Minibinder design against a Stenotrophomonas immunity protein

A helical isoleucine, cradled by the first helix of the starting minibinder, marked this site on the Immunity protein 35 domain-containing protein from Stenotrophomonas. All structures and outcomes here were computed predictions, not laboratory measurements.

Target sequence: MIQLEEARRRVEAALASDDEPVAITHEHEVVEGWLFGFQSLRYLQSGEISDALAGNGPIFVDRHTGEQHALGTACAPEEALRQHLAQRRPPCDVAAVDC

Starting binder, 94 residues: SLYPPHYNFGGNAEIMIEFRKYFLKLLGEEEGERQFELLVEMQMLADRKGAQALIKFRKGRAVMVDENGNKIPIPEKYLKMVERVREAEEKAEQ

Co-folded model of the target and the binder:
């Protein structure tokens, strides 16, 4: 199981870019881990919409595995997470087994 | 609505509202709305593929990247939308 600081570091590493610096702008802890939002550093400094990233969804980090999952943008982050978790297969094929 | 009020984590829903306003200002109401609809379609396509569409309008660049980091081809209509916006922005700065 990982902690917030490691989760943040992993997301920052994954978001590192040669040509578009980004910053984490939102962190939200949930039972399963964390939801991170991010945006262009240039936009955060300039306020000019033309500098903003479009299409970037939240990143979910699983506290147990440390895995990162890019979620969709079509719904609220919590709903996107719920849909992601509902599609996740447990270690066995039957949800009623102690998976 | 395509952008629920609660989706502002990471700024996407809120930023998309601002992008719509910007498209309408930059391209006019009819063309701005058409091009913005293409932006929404592109995001929905990425969602269906388990990918994110990352767009930098000022640079005229877009990439669609799946959960493994692999680039996914972007349909030509979306690339044309991105270029149309870049061109209009460049003209407006003259």
């Amino acid at each position: 199981m990982i902690q917030l600081e490691e989760a943040r570091r992993r997301v920052e590493a994954a978001l590192a870019s040669d040509d578009e610096p980004v910053a984490i702008t939102h962190e939200h802890e949930v039972v399963e881990g964390w939801l991170f939002g991010f945006q262009s550093l240039r936009y955060l400094q300039s306020g000019e919409i033309s500098d903003a990233l479009a299409g970037n969804g939240p990143i979910f980090v699983d506290r147990h595995t440390g895995e990162q999952h890019a979620l969709g943008t079509a719904c609220a982050p919590e709903e996107a997470l719920r849909q992601h978790l509902a599609q996740r297969r447990p270690p066995c094929d039957v949800a009623a087994v102690d998976c | 609505s395509l952008y629920p009020p609660h989706y502002n984590f990471g700024g996407n829903a809120e930023i998309m509202i601002e992008f719509r306003k910007y498209f309408l200002k930059l391209l006019g109401e009819e063309e701005g709305e058409r091009q913005f609809e293409l932006l929404v379609e592109m995001q929905m396509l990425a969602d269906r593929k388990g990918a994110q569409a990352l767009i930098k309008f000022r640079k005229g660049r877009a990439v669609m990247v799946d959960e493994n980091g692999n680039k996914i081809p972007i349909p030509e209509k979306y690339l044309k939308m991105v270029e149309r916006v870049r061109e209009a922005e460049e003209k407006a700065e003259q």

That isoleucine, target Ile49, lay against binder Ile15, Glu18, Phe19 and Tyr22. The binder's first strand followed the target loop around Ala54, and its second helix met the target loop around Thr73. Each step mutated the baseline, meaning the best binder so far, and only improvements were carried forward.

Step 1. Phe9 to Tyr and Met16 to Ala strengthened the modelled interaction, and both entered the baseline. The ring at position 9 left the target patch around His26, Phe36 and Pro77 for Ala54, Gly55 and Thr73, while binder Asn8 and Gly10 gained hydrogen bonds to the target backbone. Position 16 had no steady contact before or after, so the tyrosine was the likelier cause, though it was not tested alone.

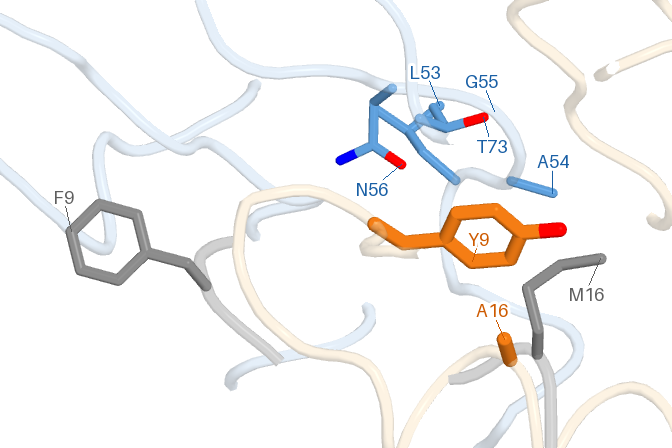
Phe9 to Tyr and Met16 to Ala, with the old binder laid onto the new pose, old side chains gray, new ones orange, and target Leu53 through Asn56 and Thr73 blue. These views use one predicted model apiece and draw its polar contacts as dashes; the discussion ignores those that don't recur across predictions.

Step 2. With Phe19 to Leu and Gln43 to Asn, the design was predicted to bind more weakly. The phenylalanine had covered target Ile49, Ala52, Leu53 and Ala54, whereas leucine reached only Ile49. Position 43 stayed at the margin of contact, which suggested that lost hydrophobic coverage was the main cost.

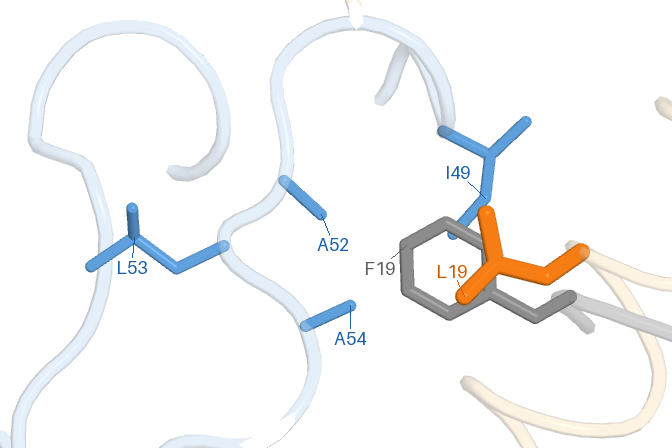
Phe19 to Leu beside target Ile49, Ala52, Leu53 and Ala54.

Step 3. Tyr9 to Phe and Leu54 to Lys weakened the modelled interaction. Without its hydroxyl, the ring kept target Ala54 but lost Gly55 and Thr73. The lysine gave up leucine's packing against target Asn56, so either mutation could have been responsible.

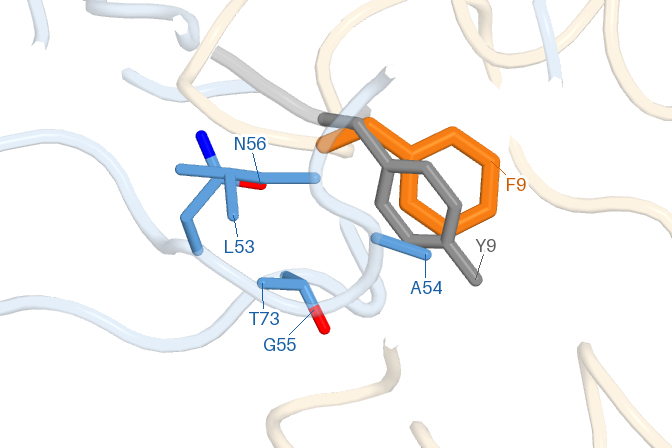
Tyr9 to Phe with target Ala54, Gly55 and Thr73.

Step 4. Glu18 to Ile and Ala53 to Ile gave weaker predicted binding. Position 18 still touched target Ile49, and binder Ile53 gained packing on target Gly55 and a backbone hydrogen bond to Asn56. Losses elsewhere may have outweighed this: binder Ile15 left target Gln39, and binder Gln52 lost its hydrogen bond to the backbone of target Leu71.

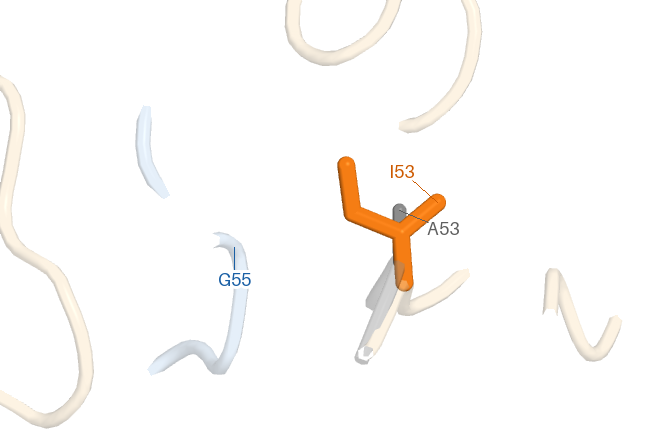
Ala53 to Ile next to target Gly55.

Step 5. After Glu18 to Met and Phe19 to Met, the modelled interaction got much weaker. Binder Met18 added contact with target Tyr43, but binder Met19 held only target Ile49. Like leucine, flexible methionine seemed unable to replace a broad, flat ring over target Ala52, Leu53 and Ala54.

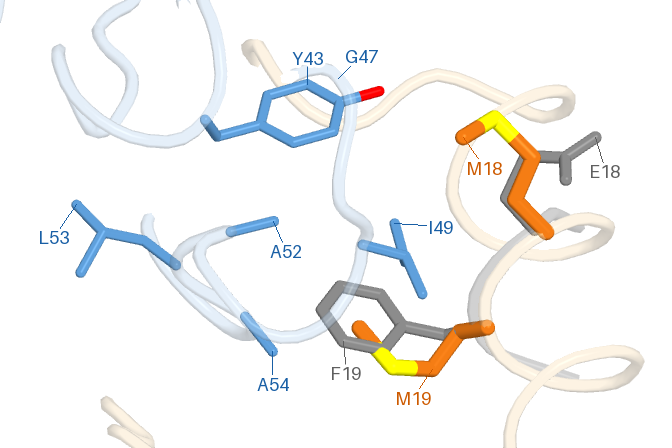
Glu18 to Met and Phe19 to Met with target Tyr43, Ile49 and Ala52 through Ala54.

Step 6. A design pairing Phe19 to Leu with Leu54 to Lys was predicted to bind more weakly. Position 19 again kept only target Ile49, while the lysine traded packing on target Asn56 for a salt bridge to Asp18. Charge pairing, often worth little on a wet surface, apparently did not repay the lost packing.

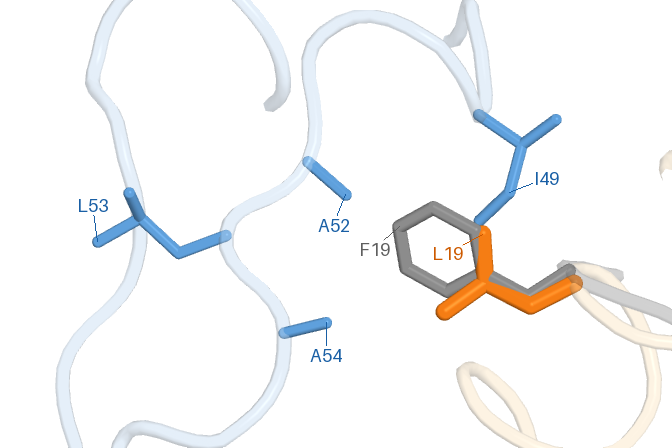
Phe19 to Leu with target Ile49 and Ala52 through Ala54.

Step 7. Asp47 to His and Ala53 to Trp made the modelled interaction far weaker. Histidine lost the aspartate's hydrogen bonds to the backbone of target Thr73 and Ala74, the kind a small carboxylate accepts well. Tryptophan lay against target Ala54 and Gly55, and the binder shifted, perhaps to make room for it.

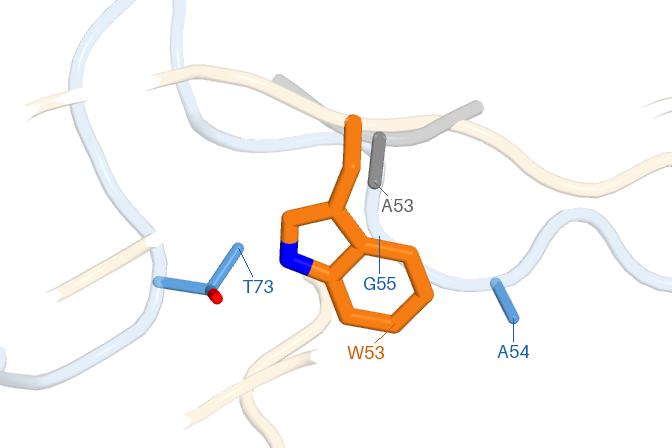
Ala53 to Trp near target Ala54, Gly55 and Thr73.

Step 8. Tyr9 to Phe and Arg61 to Lys weakened predicted binding. The ring retained target Thr73 but lost Ala54 and Gly55, and the shorter lysine dropped arginine's salt bridge to target Asp19. Together with step 3, this hinted that the hydroxyl helped seat the ring, although neither step isolated it.

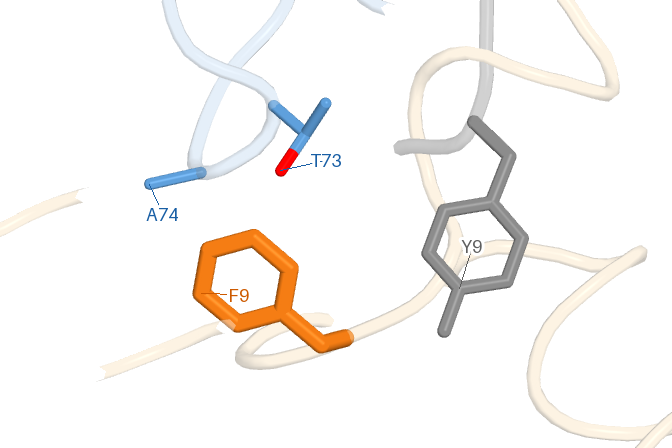
Tyr9 to Phe near target Thr73 and Ala74, with the old binder laid onto the new pose.

Step 9. With His6 to Phe and Tyr22 to Leu, the design was predicted to bind more tightly and became the baseline. Position 6 left target Cys75 and only grazed Thr73, while leucine kept the tyrosine's contacts with target Ile49 and Ser50. Binder Ile15 returned to target Ile49, but the contacts otherwise did little to explain the gain.

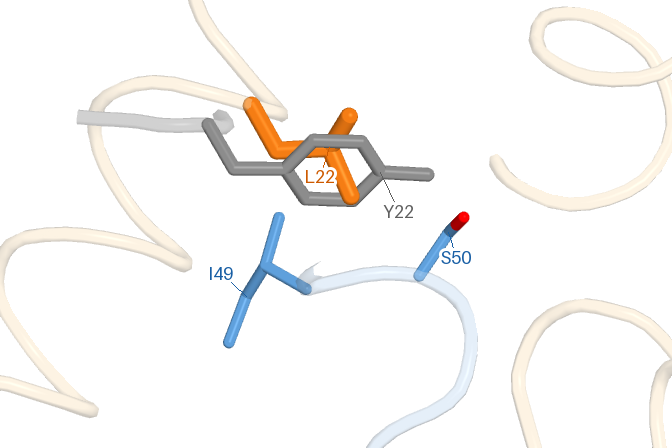
Tyr22 to Leu beside target Ile49 and Ser50.

Step 10. Tyr9 to Glu and Leu54 to Phe made the modelled interaction weaker. In the new baseline the tyrosine rested on target His26, Gly37 and Pro77; glutamate found no lasting partner, and the binder moved. Phenylalanine added target Phe38 to the Asn56 contact, so losing the ring at position 9 looked like the greater problem.

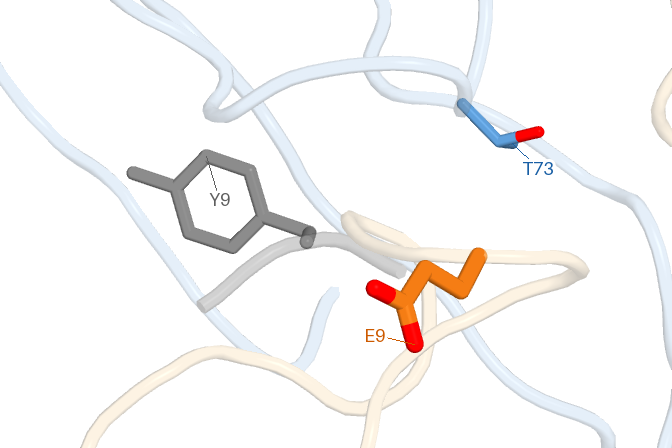
Tyr9 to Glu with target Thr73, the old binder laid onto the new pose.

Step 11. Gly50 to Arg and Arg61 to Lys made the modelled interaction much stronger, and both were carried forward. Where glycine had made no steady contact, the long arginine reached Gln83 and Gln87 on a target helix, packing against them and forming hydrogen bonds. Binder Lys61 this time preserved the salt bridge to target Asp19. The new helix contact probably drove the gain, which came even though binder Asp47 lost its hydrogen bonds to the target backbone.

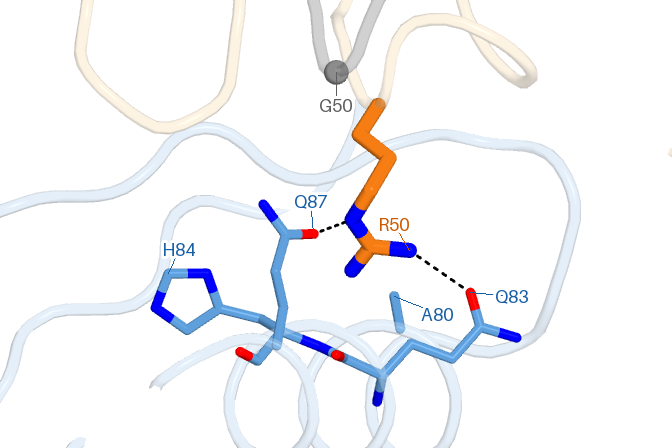
Gly50 to Arg with target Ala80, Gln83, His84 and Gln87.

Step 12. With Gln52 to Ile and Glu67 to Ser, the design was predicted to bind far more weakly. The glutamine had hydrogen-bonded to the backbone of target Gly57, Pro58 and Leu71; nonpolar isoleucine merely touched Ala70. Serine lost the glutamate's hold on target His69, Leu71 and His84. Both losses plausibly contributed.

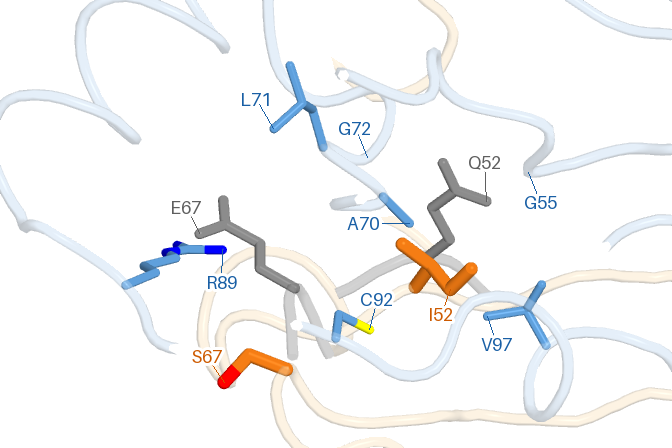
Gln52 to Ile and Glu67 to Ser with target Gly55, Ala70, Leu71 and Gly72.

Step 13. Ala53 to Phe and Leu54 to Trp greatly weakened the modelled interaction. Position 53 gained backbone hydrogen bonds to target Gly55 and Asn56, and tryptophan exchanged target Leu53 for Leu15. Binder Glu67, however, lost target His69 and Leu71, suggesting that bulk on the strand disturbed the fit elsewhere.

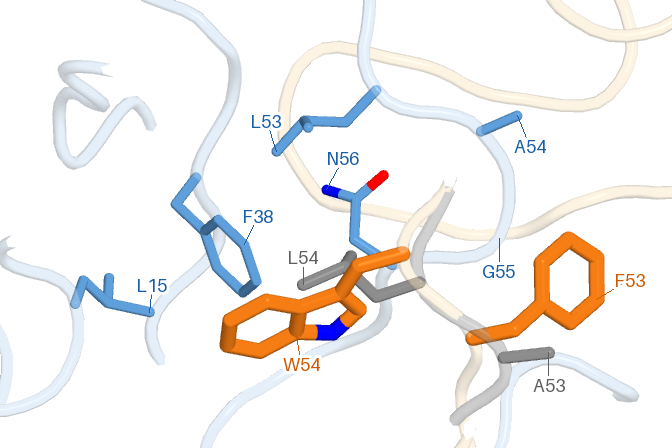
Ala53 to Phe and Leu54 to Trp with target Leu15, Phe38 and Leu53 through Asn56.

Step 14. Gly10 to His and Glu18 to Asp left predicted binding about the same, so the baseline stood. Histidine only brushed target Gln39, where glycine had had no steady partner, and the shorter acid still reached target Ile49.

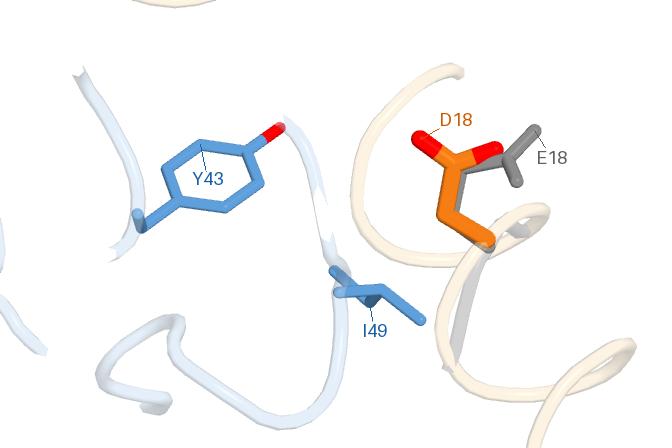
Glu18 to Asp beside target Tyr43 and Ile49.

Step 15. After Leu54 to Trp and Glu67 to His, the modelled interaction got weaker. Tryptophan again reached target Leu15 at the expense of Leu53. Histidine kept the backbone hydrogen bond to target His69 but lost Leu71 and His84, for which glutamate may have been the better partner.

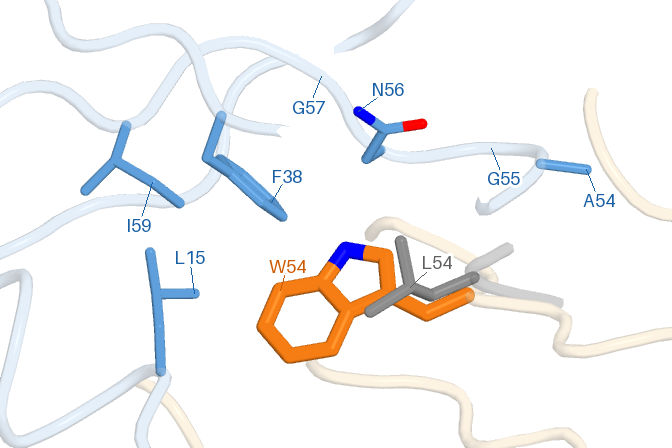
Leu54 to Trp among target Leu15, Phe38 and Asn56.

Step 16. Tyr7 to Ala and Ile15 to Glu made little difference to predicted binding and were not kept. Alanine lost packing on target Thr73 and Ala76 but retained the backbone hydrogen bond to Thr73, which needs no particular side chain. Glutamate only skimmed target Ile49, where isoleucine had packed. New contacts from binder Asn8 and Tyr9 may have compensated.

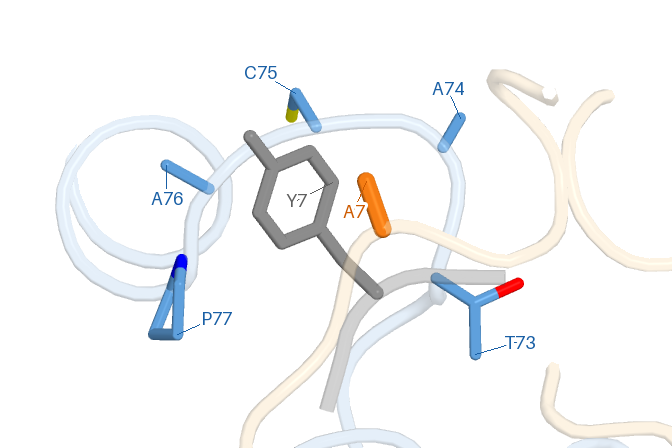
Tyr7 to Ala alongside target Thr73 through Pro77.

Step 17. With Gly10 to Asn and Ile55 to Val, the modelled interaction was essentially unchanged, and the baseline stayed. Asparagine added a hydrogen bond to target His26, and valine preserved the packing and backbone pairing with target Ala54. Packing lost by binder Leu54 and Arg58 possibly offset the new bond.

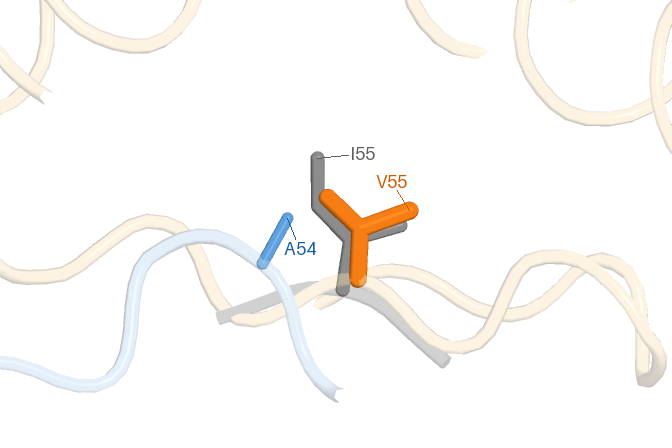
Ile55 to Val next to target Ala54.

The best design came from step 11 and was predicted to bind far more tightly than the start, with a confidently modelled interface. It carried His6 to Phe, Phe9 to Tyr, Met16 to Ala, Tyr22 to Leu, Gly50 to Arg and Arg61 to Lys.

Final binder: SLYPPFYNYGGNAEIAIEFRKLFLKLLGEEEGERQFELLVEMQMLADRKRAQALIKFRKGKAVMVDENGNKIPIPEKYLKMVERVREAEEKAEQ

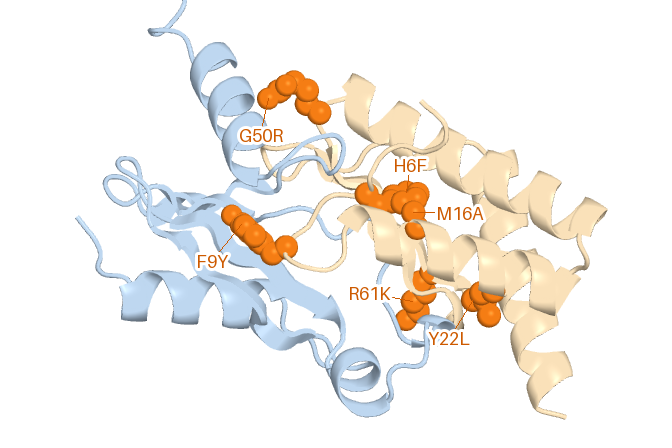
The final complex, with the target pale blue, the binder pale orange and side chains that differ from the start as orange spheres.

Because mutations came in pairs, the preferences at single positions remained inferences. On the target's nonpolar patches, the predictions favored rings: binder Phe19 across target Ile49, Ala52 and Ala54, and binder Tyr9 near target His26 and Pro77. Leucine sufficed at binder position 22. Along the binder strand they favored a small Ala53, a medium hydrophobic Leu54, and isoleucine or valine at position 55.

Among polar contacts, they favored the amide of binder Gln52 against the target backbone, a long hydrogen-bond donor such as binder Arg50 toward target Gln83 and Gln87, and the acid of binder Glu67 toward target His84. Binder Asp47 beside target Ala74 and a positive charge at binder position 61 facing target Asp19 completed the pattern, while binder positions 7, 10, 15 and 18 tolerated some change. The predictions disfavored leucine or methionine at binder position 19, phenylalanine or glutamate at 9, lysine at 54, and added bulk at 53 or 54, even when it brought new contacts.